A helical minibinder for a staphylococcal AraC effector-binding domain

The starting design is a 67-residue minibinder with three helices, and modelling finds no reliable placement for it on its target, an AraC effector-binding domain-containing protein from Staphylococcus. All structures and binding effects described here are inferred by computation, not observed in experiments.

Target: MNYRVEEKVSFIVSGYIREYASGQEAQENIYRFWLDFNEYNNGQYLMGLKNNQLDGLVGLCIPRQSGAMDYLIGVSVNKAINGCETIELPVTKYIVFDAVGKMPESIHRAMKEIHQQVLPKLDITLKNAPFFELYHSGDTEDDNYVTELWFPIE

Starting design: MEDYLPRIKEMLSGKPEEFQQIQLYQLNFLAIELEEDGKSPEEIIEFLEDYMEKMYERYKKSKEKKQ

Backbone model:
């Protein structure tokens, strides 16, 4: 699996948030959040307000104490969107992986490879900071669709 | 689906809080992935412990370079 390292300045993401009691609960229920999100054309709305810090919809994983996790579906913006939650992301480096293929199987395959094969072999250290999926415009049913997976690193 | 969170918290006990917060999330996802792959609970726990120890060694090295 190929990867790159990118440095980012601090920026903000505005969107809709759900709170989950654990990473397992989040993983089992985030697809319902996306279904509800898409039912009301929220993606079209947010994409019309995004800036160019990240080019697409962001699925932001925010780890909390005791294993809880919040998940925010949003876009990078210059100003907080009224009626949305806003999270500031710190200045940091990211390791960025491409999950290639039809959603959602492409992400599931990529995450397994990242956790089981790639991260154990790389000499990198993850940060305690939000990590995210970046969904570019395009057909998520396409075999060539690319989702980016961004992990903050030391 | 087994609930590995209590066992993961036990593995992390005594490590720095910052490290526990990062690893609690990652180990839980890893447990789910391994269970989906059909691994036994014993295989999962063994893998999680090995993974956690590798990440902890890197975490310690990272803190030495920053200090």
């Amino acid at each position: 699996m190929n990867y790159r390292v990118e440095e980012k300045v601090s920026f903000i993401v505005s969107g809709y948030i759900r709170e989950y009691a654990s990473g397992q609960e989040a993983q089992e229920n985030i697809y319902r959040f996306w279904l509800d999100f898409n039912e009301y054309n929220n993606g079209q709305y947010l994409m019309g307000l995004k800036n160019n810090q990240l080019d697409g919809l962001v699925g932001l994983c925010i780890p909390r104490q005791s294993g809880a996790m919040d998940y925010l579906i949003g876009v990078s913006v210059n100003k907080a969107i009224n009626g949305c939650e806003t999270i500031e992301l710190p200045v940091t480096k990211y390791i960025v992986f491409d999950a290639v293929g039809k959603m959602p199987e492409s992400i599931h395959r990529a995450m397994k490879e990242i956790h089981q094969q790639v991260l154990p072999k790389l000499d990198i250290t993850l940060k305690n900071a939000p990590f995210f999926e970046l969904y570019h415009s395009g057909d998520t049913e396409d075999d060539n669709y690319v989702t980016e997976l961004w992990f903050p690193i030391e | 689906m087994e609930d590995y969170l209590p066992r993961i918290k036990e593995m992390l006990s005594g490590k720095p809080e910052e490290f526990q917060q990062i690893q609690l999330y990652q180990l839980n996802f890893l447990a789910i992935e391994l269970e989906e792959d059909g691994k036994s609970p014993e295989e999962i726990i063994e893998f999680l412990e090995d993974y956690m120890e590798k990440m902890y060694e890197r975490y310690k090295k990272s803190k030495e370079k920053k200090q």

Each candidate is made from, and compared with, the best design so far, called the template. Edited residues always belong to the binder.

The first candidate, Tyr51Leu + Arg58Lys, changes two residues of helix 3, which have no defined partners in the unplaced starting design. Carrying these edits, the binder is predicted to bind less well, and the template stays. The candidate has no reliable placement either, so contacts cannot explain the difference.

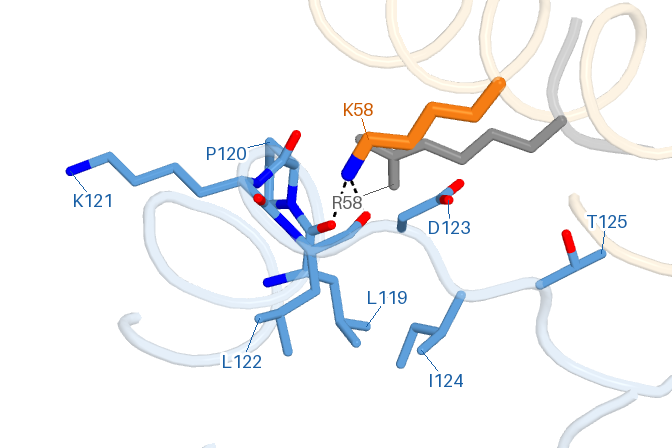
Arg58Lys near target residues Leu119 to Thr125, with the old side chain gray, the new one orange and the target's residues blue. Each close-up shows one of several predicted models, with close polar atoms joined by dashes; the description keeps to bonds found in a majority of the models.

Gln21Val + Met55Phe alters helices 2 and 3, again at positions without known partners. Predicted binding is far higher, and this candidate becomes the template. The binder now settles into place, with Val21 against the target's Pro63, Arg64, Gln65 and Asn128, and Phe55 against its Leu119 and Pro120. Two fairly rigid hydrophobic side chains plausibly anchor separate patches, though their contributions cannot be separated.

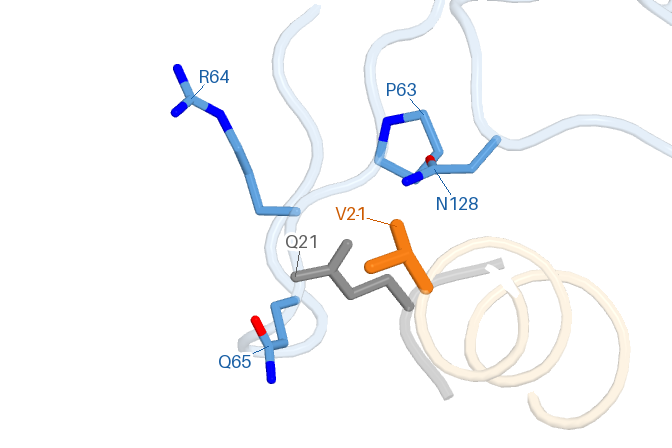
Gln21Val beside target Pro63, Arg64, Gln65 and Asn128.

Leu5Trp + Gln23Tyr puts aromatic rings in helices 1 and 2, where neither old residue keeps steady contact with the target. The edits leave a stronger predicted binder and are carried forward. Trp5 lies on the target's Ser22, Gly23 and Gly67, and Tyr23 on its Leu126. Glycines leave backbone exposed, a flat surface that probably suits a broad ring.

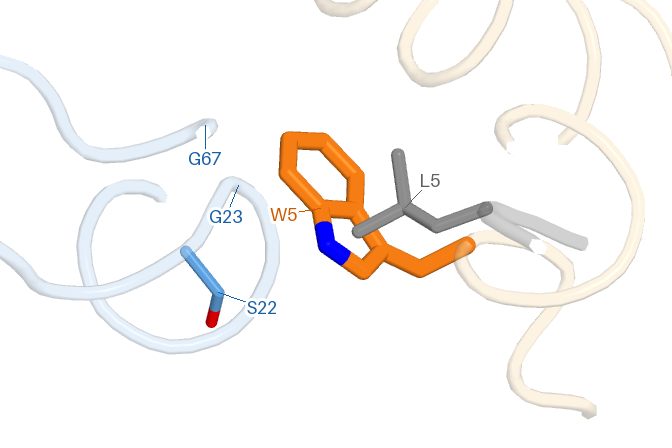
Leu5Trp beside target Ser22, Gly23 and Gly67.

In Gln26Asn + Lys54Ile, the outgoing glutamine of helix 2 hydrogen-bonds to target His115, and the lysine of helix 3 rests on target Pro120. Computed binding is far weaker than that of the template, which stands. Asn26 touches His115 without the hydrogen bond, and Ile54 makes no lasting contact. Both replacements may simply be too short.

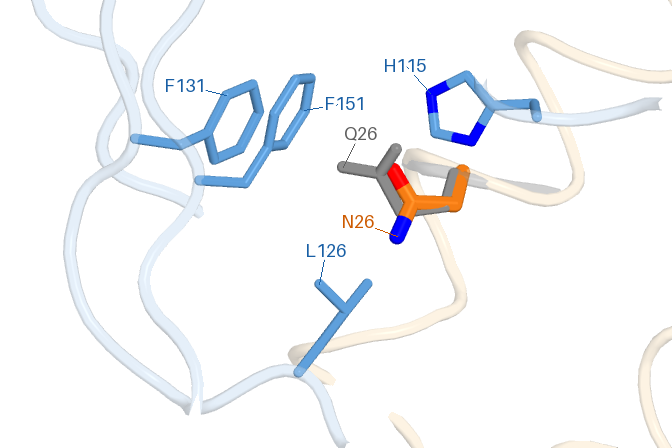
Gln26Asn with target His115, Leu126, Phe131 and Phe151.

Ile22Ala + Ser62Asn changes a helix 2 isoleucine lying along target Leu126, Lys127 and Asn128, and a helix 3 serine on target Thr125. In the model, this candidate seems to bind more strongly, so it becomes the template. Ala22 keeps the same partners, while Asn62 only grazes the target. The binder's Tyr23 and Lys9 gain hydrogen bonds to the backbone of target Leu126 and Ser66, respectively, and its Glu18 no longer lies close to the like-charged target Glu154. The smaller alanine may let the helix sit more snugly.

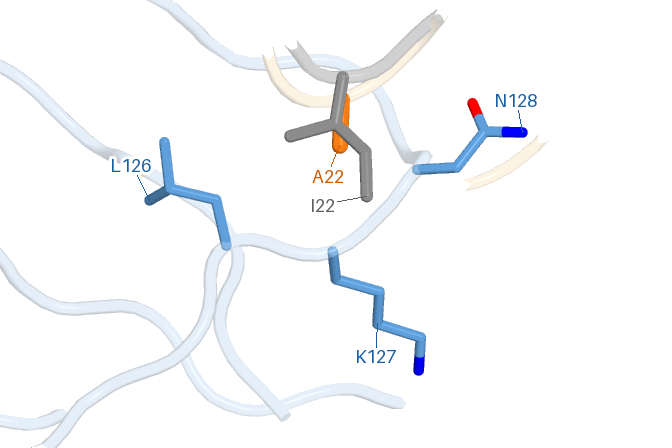
Ile22Ala beside target Leu126, Lys127 and Asn128.

Ile32Lys + Phe55Trp replaces a helix 2 isoleucine touching target Gln27 and the phenylalanine on target Leu119 and Pro120. Relative to the template, the pair greatly weakens the predicted association and is dropped. Lys32 hardly reaches the target, Trp55 keeps only Leu119, and the binder's Lys54 also leaves Pro120. The larger ring may push helix 3 out of position, although the new charge could share the blame.

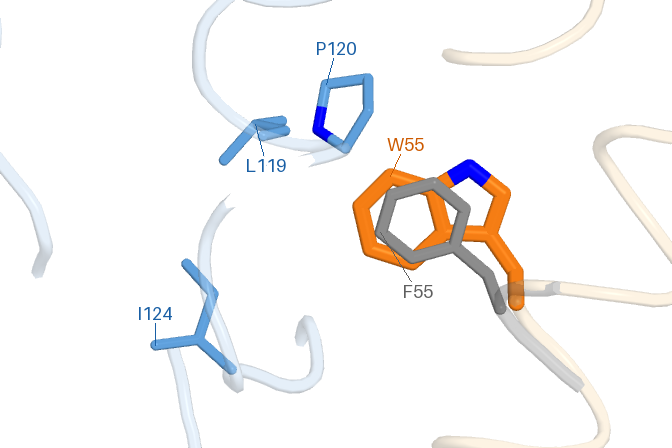
Phe55Trp with target Leu119, Pro120 and Ile124.

Glu18Asp + Asn28Tyr edits two helix 2 residues that merely brush the target, the first at Asn128 and the second at Gly23 and Gln24. With these edits, the binder is predicted to improve, and it becomes the template. Asp18 and Tyr28 now sit firmly against those same partners. Closer packing at both spots probably outweighs the contacts lost elsewhere, including that of binder Ile32 with target Gln27.

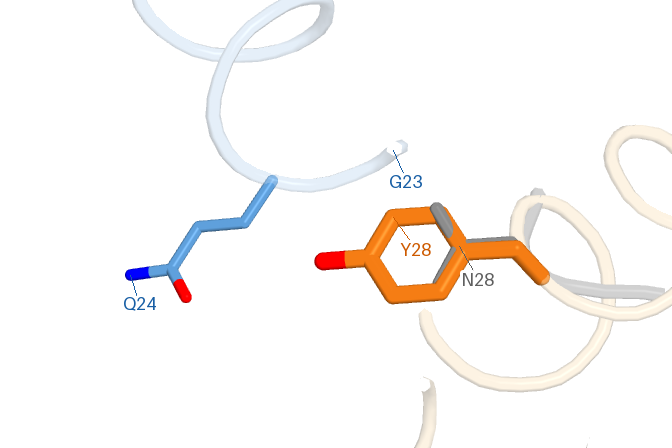
Asn28Tyr beside target Gly23 and Gln24.

Gln26Asn + Arg58Lys comes next. Gln26 hydrogen-bonds to target His115 and touches target Phe151, while Arg58 hydrogen-bonds to the backbone of target Leu119, Pro120 and Leu122. Predicted binding is lower, and the template is kept. Asn26 trades its partners for target Leu126, and Lys58 loses the bond to Leu119. Arginine's wide guanidinium group likely spans these backbone carbonyls better than lysine's amine, but either edit could account for the decline.

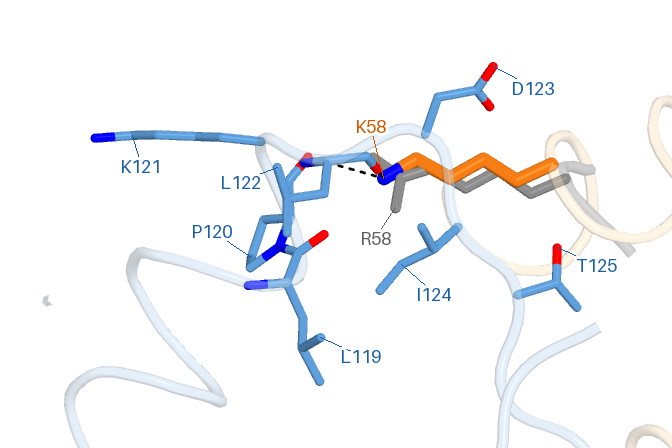
Arg58Lys beside target Leu119, Pro120, Leu122 and their neighbors.

Gln26Asn + Glu36Lys pairs the same shortening with a charge reversal in helix 2, where Glu36 hydrogen-bonds to target His108 and forms a salt bridge with target Lys112. The edits leave a weaker predicted binder and are not kept. Asn26 again gives up His115, and Lys36 finds no stable partner, as might be expected of a positive charge near another lysine.

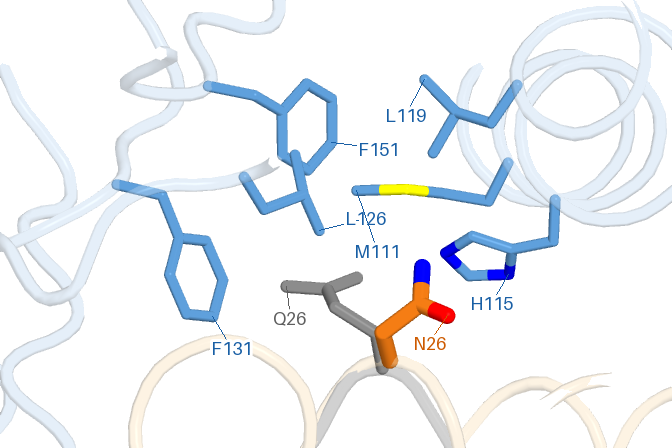
Gln26Asn with target Met111, His115, Leu119, Leu126, Phe131 and Phe151.

Gln26Leu + Asp37Asn removes the amide that bonds to target His115 and neutralizes a helix 2 aspartate salt-bridged to target Lys112. Modelled binding is far weaker than the template's, so the candidate is set aside. It can no longer be placed with confidence. Losing both polar anchors is a plausible cause, but there are no dependable contacts to confirm it.

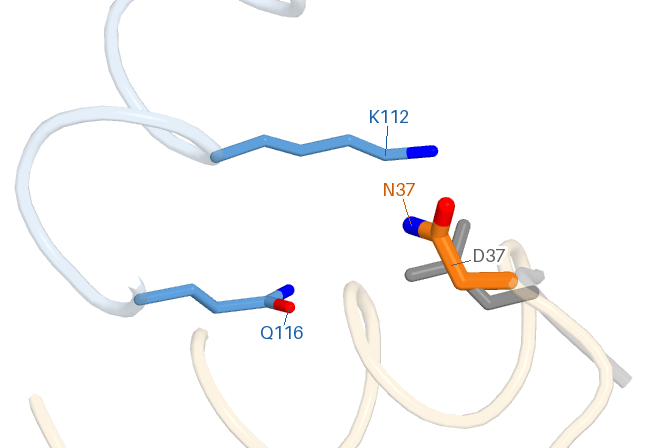
Asp37Asn, overlaid on the template's pose, with target Lys112 and Gln116.

Asp3Asn + Glu17Ile removes negative charge from a loop residue that skims target Gln24 and a helix 2 residue resting on target Gln65. This candidate seems, by prediction, to bind about as strongly as the template, which remains. Both new residues keep the old contacts, suggesting that neither charge matters much.

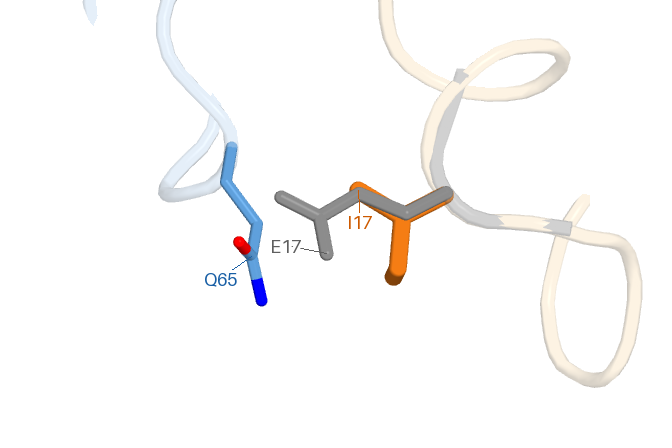
Glu17Ile beside target Gln65.

Phe29Val + Tyr51Leu exchanges two aromatic residues. Phe29, in helix 2, lies on target His115 and Phe131, while Tyr51 touches target His115 and Pro120 and hydrogen-bonds to the His115 backbone. The pair barely alters the predicted association and is not adopted. Val29 retains only His115, Leu51 only Pro120, and the binder's Tyr25 exchanges some of its contacts for a hydrogen bond to target Gln27. Such gains may offset the losses, and neither ring appears essential.

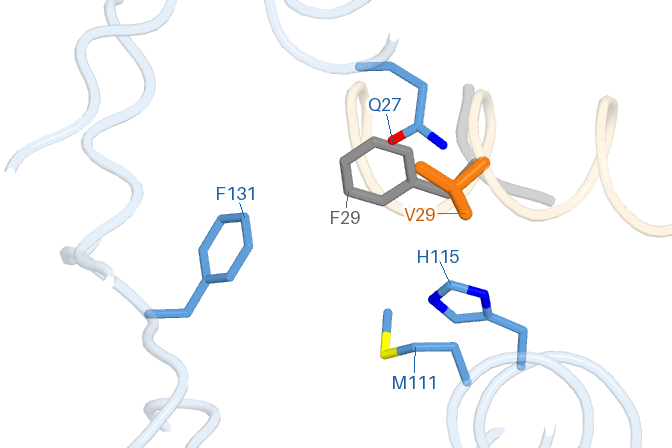
Phe29Val with target Gln27, Met111, His115 and Phe131.

Gln20Thr + Val21Glu changes a helix 2 glutamine with no regular partner and the valine nestled among target Pro63, Gln65 and Asn128. Carrying them, the binder is impaired in predicted binding, and the template holds. Thr20 stays clear of the target, while Glu21 hydrogen-bonds to Asn128 but leaves Pro63 and Gln65. The new bond probably fails to repay the lost packing and the cost of partly burying a charge.

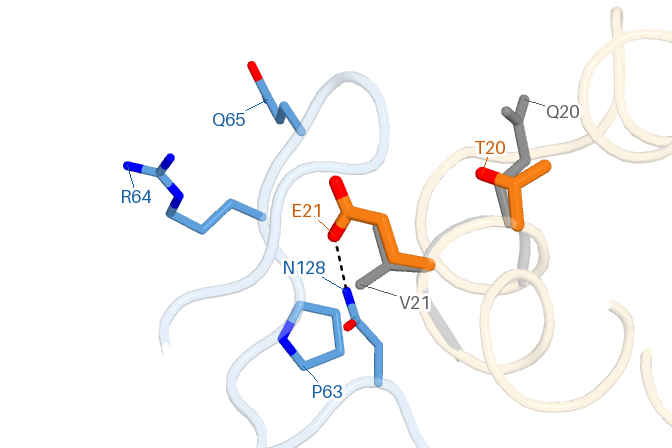
Val21Glu and Gln20Thr with target Pro63, Arg64, Gln65 and Asn128.

Tyr28Phe + Lys66Phe takes the hydroxyl from the ring on target Gly23 and Gln24, and replaces a helix 3 lysine salt-bridged to target Glu154. Predicted binding holds steady, and the template is unchanged. Phe28 packs as tyrosine does, while Phe66 makes no steady contact. The hydroxyl and the salt bridge near the chain's end both appear dispensable.

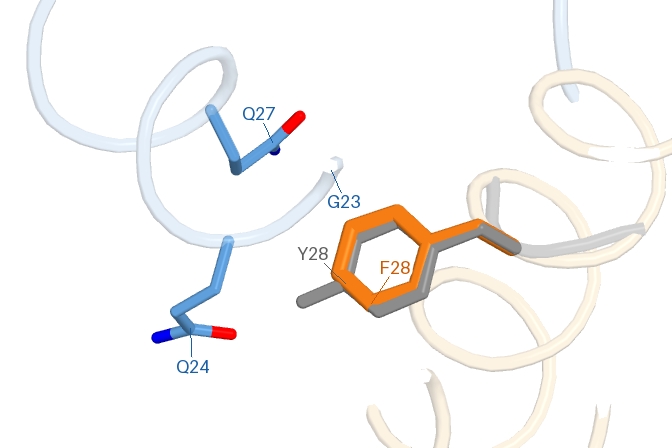
Tyr28Phe with target Gly23, Gln24 and Gln27.

Gln26Ser + Phe29Met alters the glutamine on target His115 and Phe151 and the phenylalanine on target His115 and Phe131. The result is a weaker predicted binder, which is discarded. Ser26 scarcely reaches the target, Met29 touches target Gln27 and His115, and the binder's Tyr25 loses part of its hold. Since position 29 has already tolerated valine, the lost hydrogen bond at position 26 is the likelier cause.

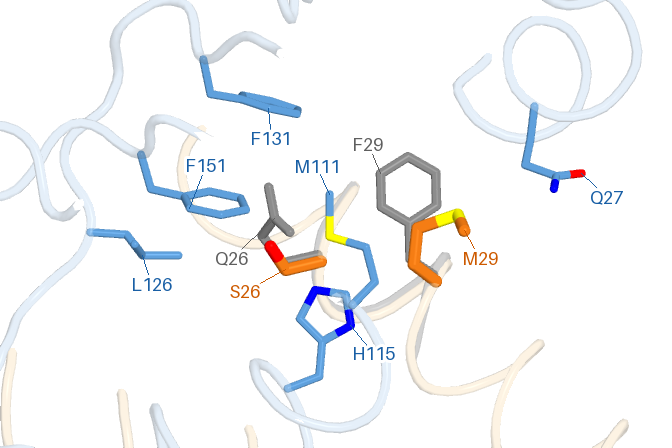
Phe29Met and Gln26Ser with target Gln27, Met111, His115, Leu126, Phe131 and Phe151.

Glu33Leu + Leu34Lys edits neighbors in helix 2. Glu33 lies against target Lys112 and His115 and hydrogen-bonds to the latter, while Leu34 only grazes target Gln116. Predicted binding is far weaker than the template's, and the edits are rejected. Leu33 touches target Met111 and Lys112 but abandons His115, and Lys34 meets Gln116. Losing an acid and adding a base probably suits the region around Lys112 poorly.

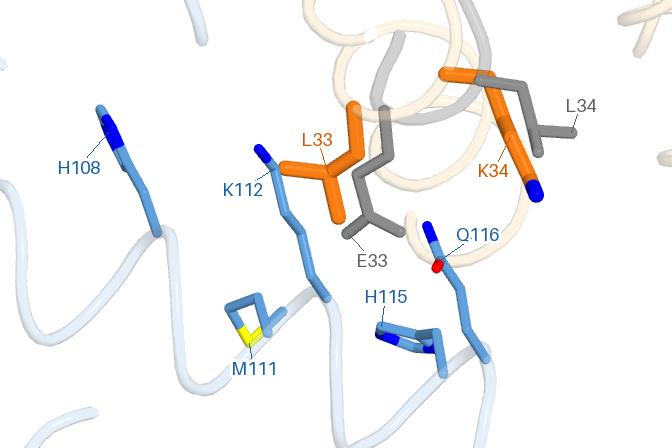
Glu33Leu and Leu34Lys with target His108, Met111, Lys112, His115 and Gln116.

Glu17Asp + Tyr25Val shortens the acid on target Gln65 and replaces a helix 2 tyrosine that touches target Ser22, Gly23, Pro63, Gly67, Ala68 and Met69, hydrogen-bonding to the backbone of Gly67 and Met69. In the model, this candidate seems to bind less strongly, and the template stays. Asp17 gains a hydrogen bond to Gln65, but Val25 keeps only Pro63 and Met69. Valine probably underfills the space and cannot supply the hydroxyl's bonds.

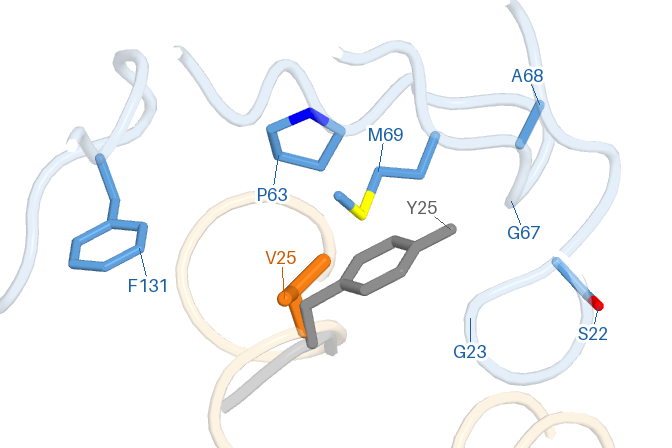
Tyr25Val with target Ser22, Gly23, Pro63, Gly67, Ala68, Met69 and Phe131.

The best design overall carries Leu5Trp + Glu18Asp + Gln21Val + Ile22Ala + Gln23Tyr + Asn28Tyr + Met55Phe + Ser62Asn. It has a confidently modelled interface and is predicted to bind far better than the starting design.

Final design: MEDYWPRIKEMLSGKPEDFQVAYLYQLYFLAIELEEDGKSPEEIIEFLEDYMEKFYERYKKNKEKKQ

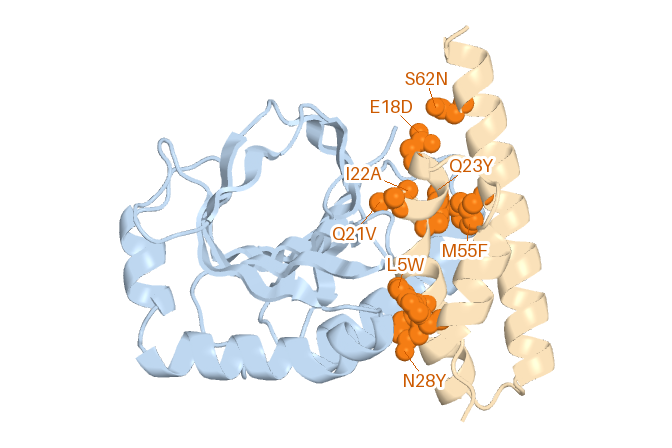
The final complex, with the target pale blue, the binder pale orange and side chains that differ from the start as orange spheres.

Because the edits come in pairs, preferences at single positions remain inferences. The predictions favor a binder whose helix 2 carries most of the interface, with compact, nonpolar residues at 21 and 22, tyrosine at 25 to reach the target backbone at Gly67 and Met69, and glutamine at 26 to reach target His115. They favor aromatic rings at binder positions 5 and 28 over the surface around target Gly23, and tyrosine at 23 against target Leu126. Acids at binder positions 33, 36 and 37 suit the region of target Lys112. In helix 3, Phe55 and Arg58 fit the target stretch from Leu119 to Leu122.

Binder positions 3, 17, 29, 51 and 66 look more forgiving. The predictions argue against burying a charge at 21, shrinking Tyr25, replacing Gln26, enlarging Phe55, shortening Lys54 or Arg58, and trading acids for neutral or basic residues near the target's Lys112.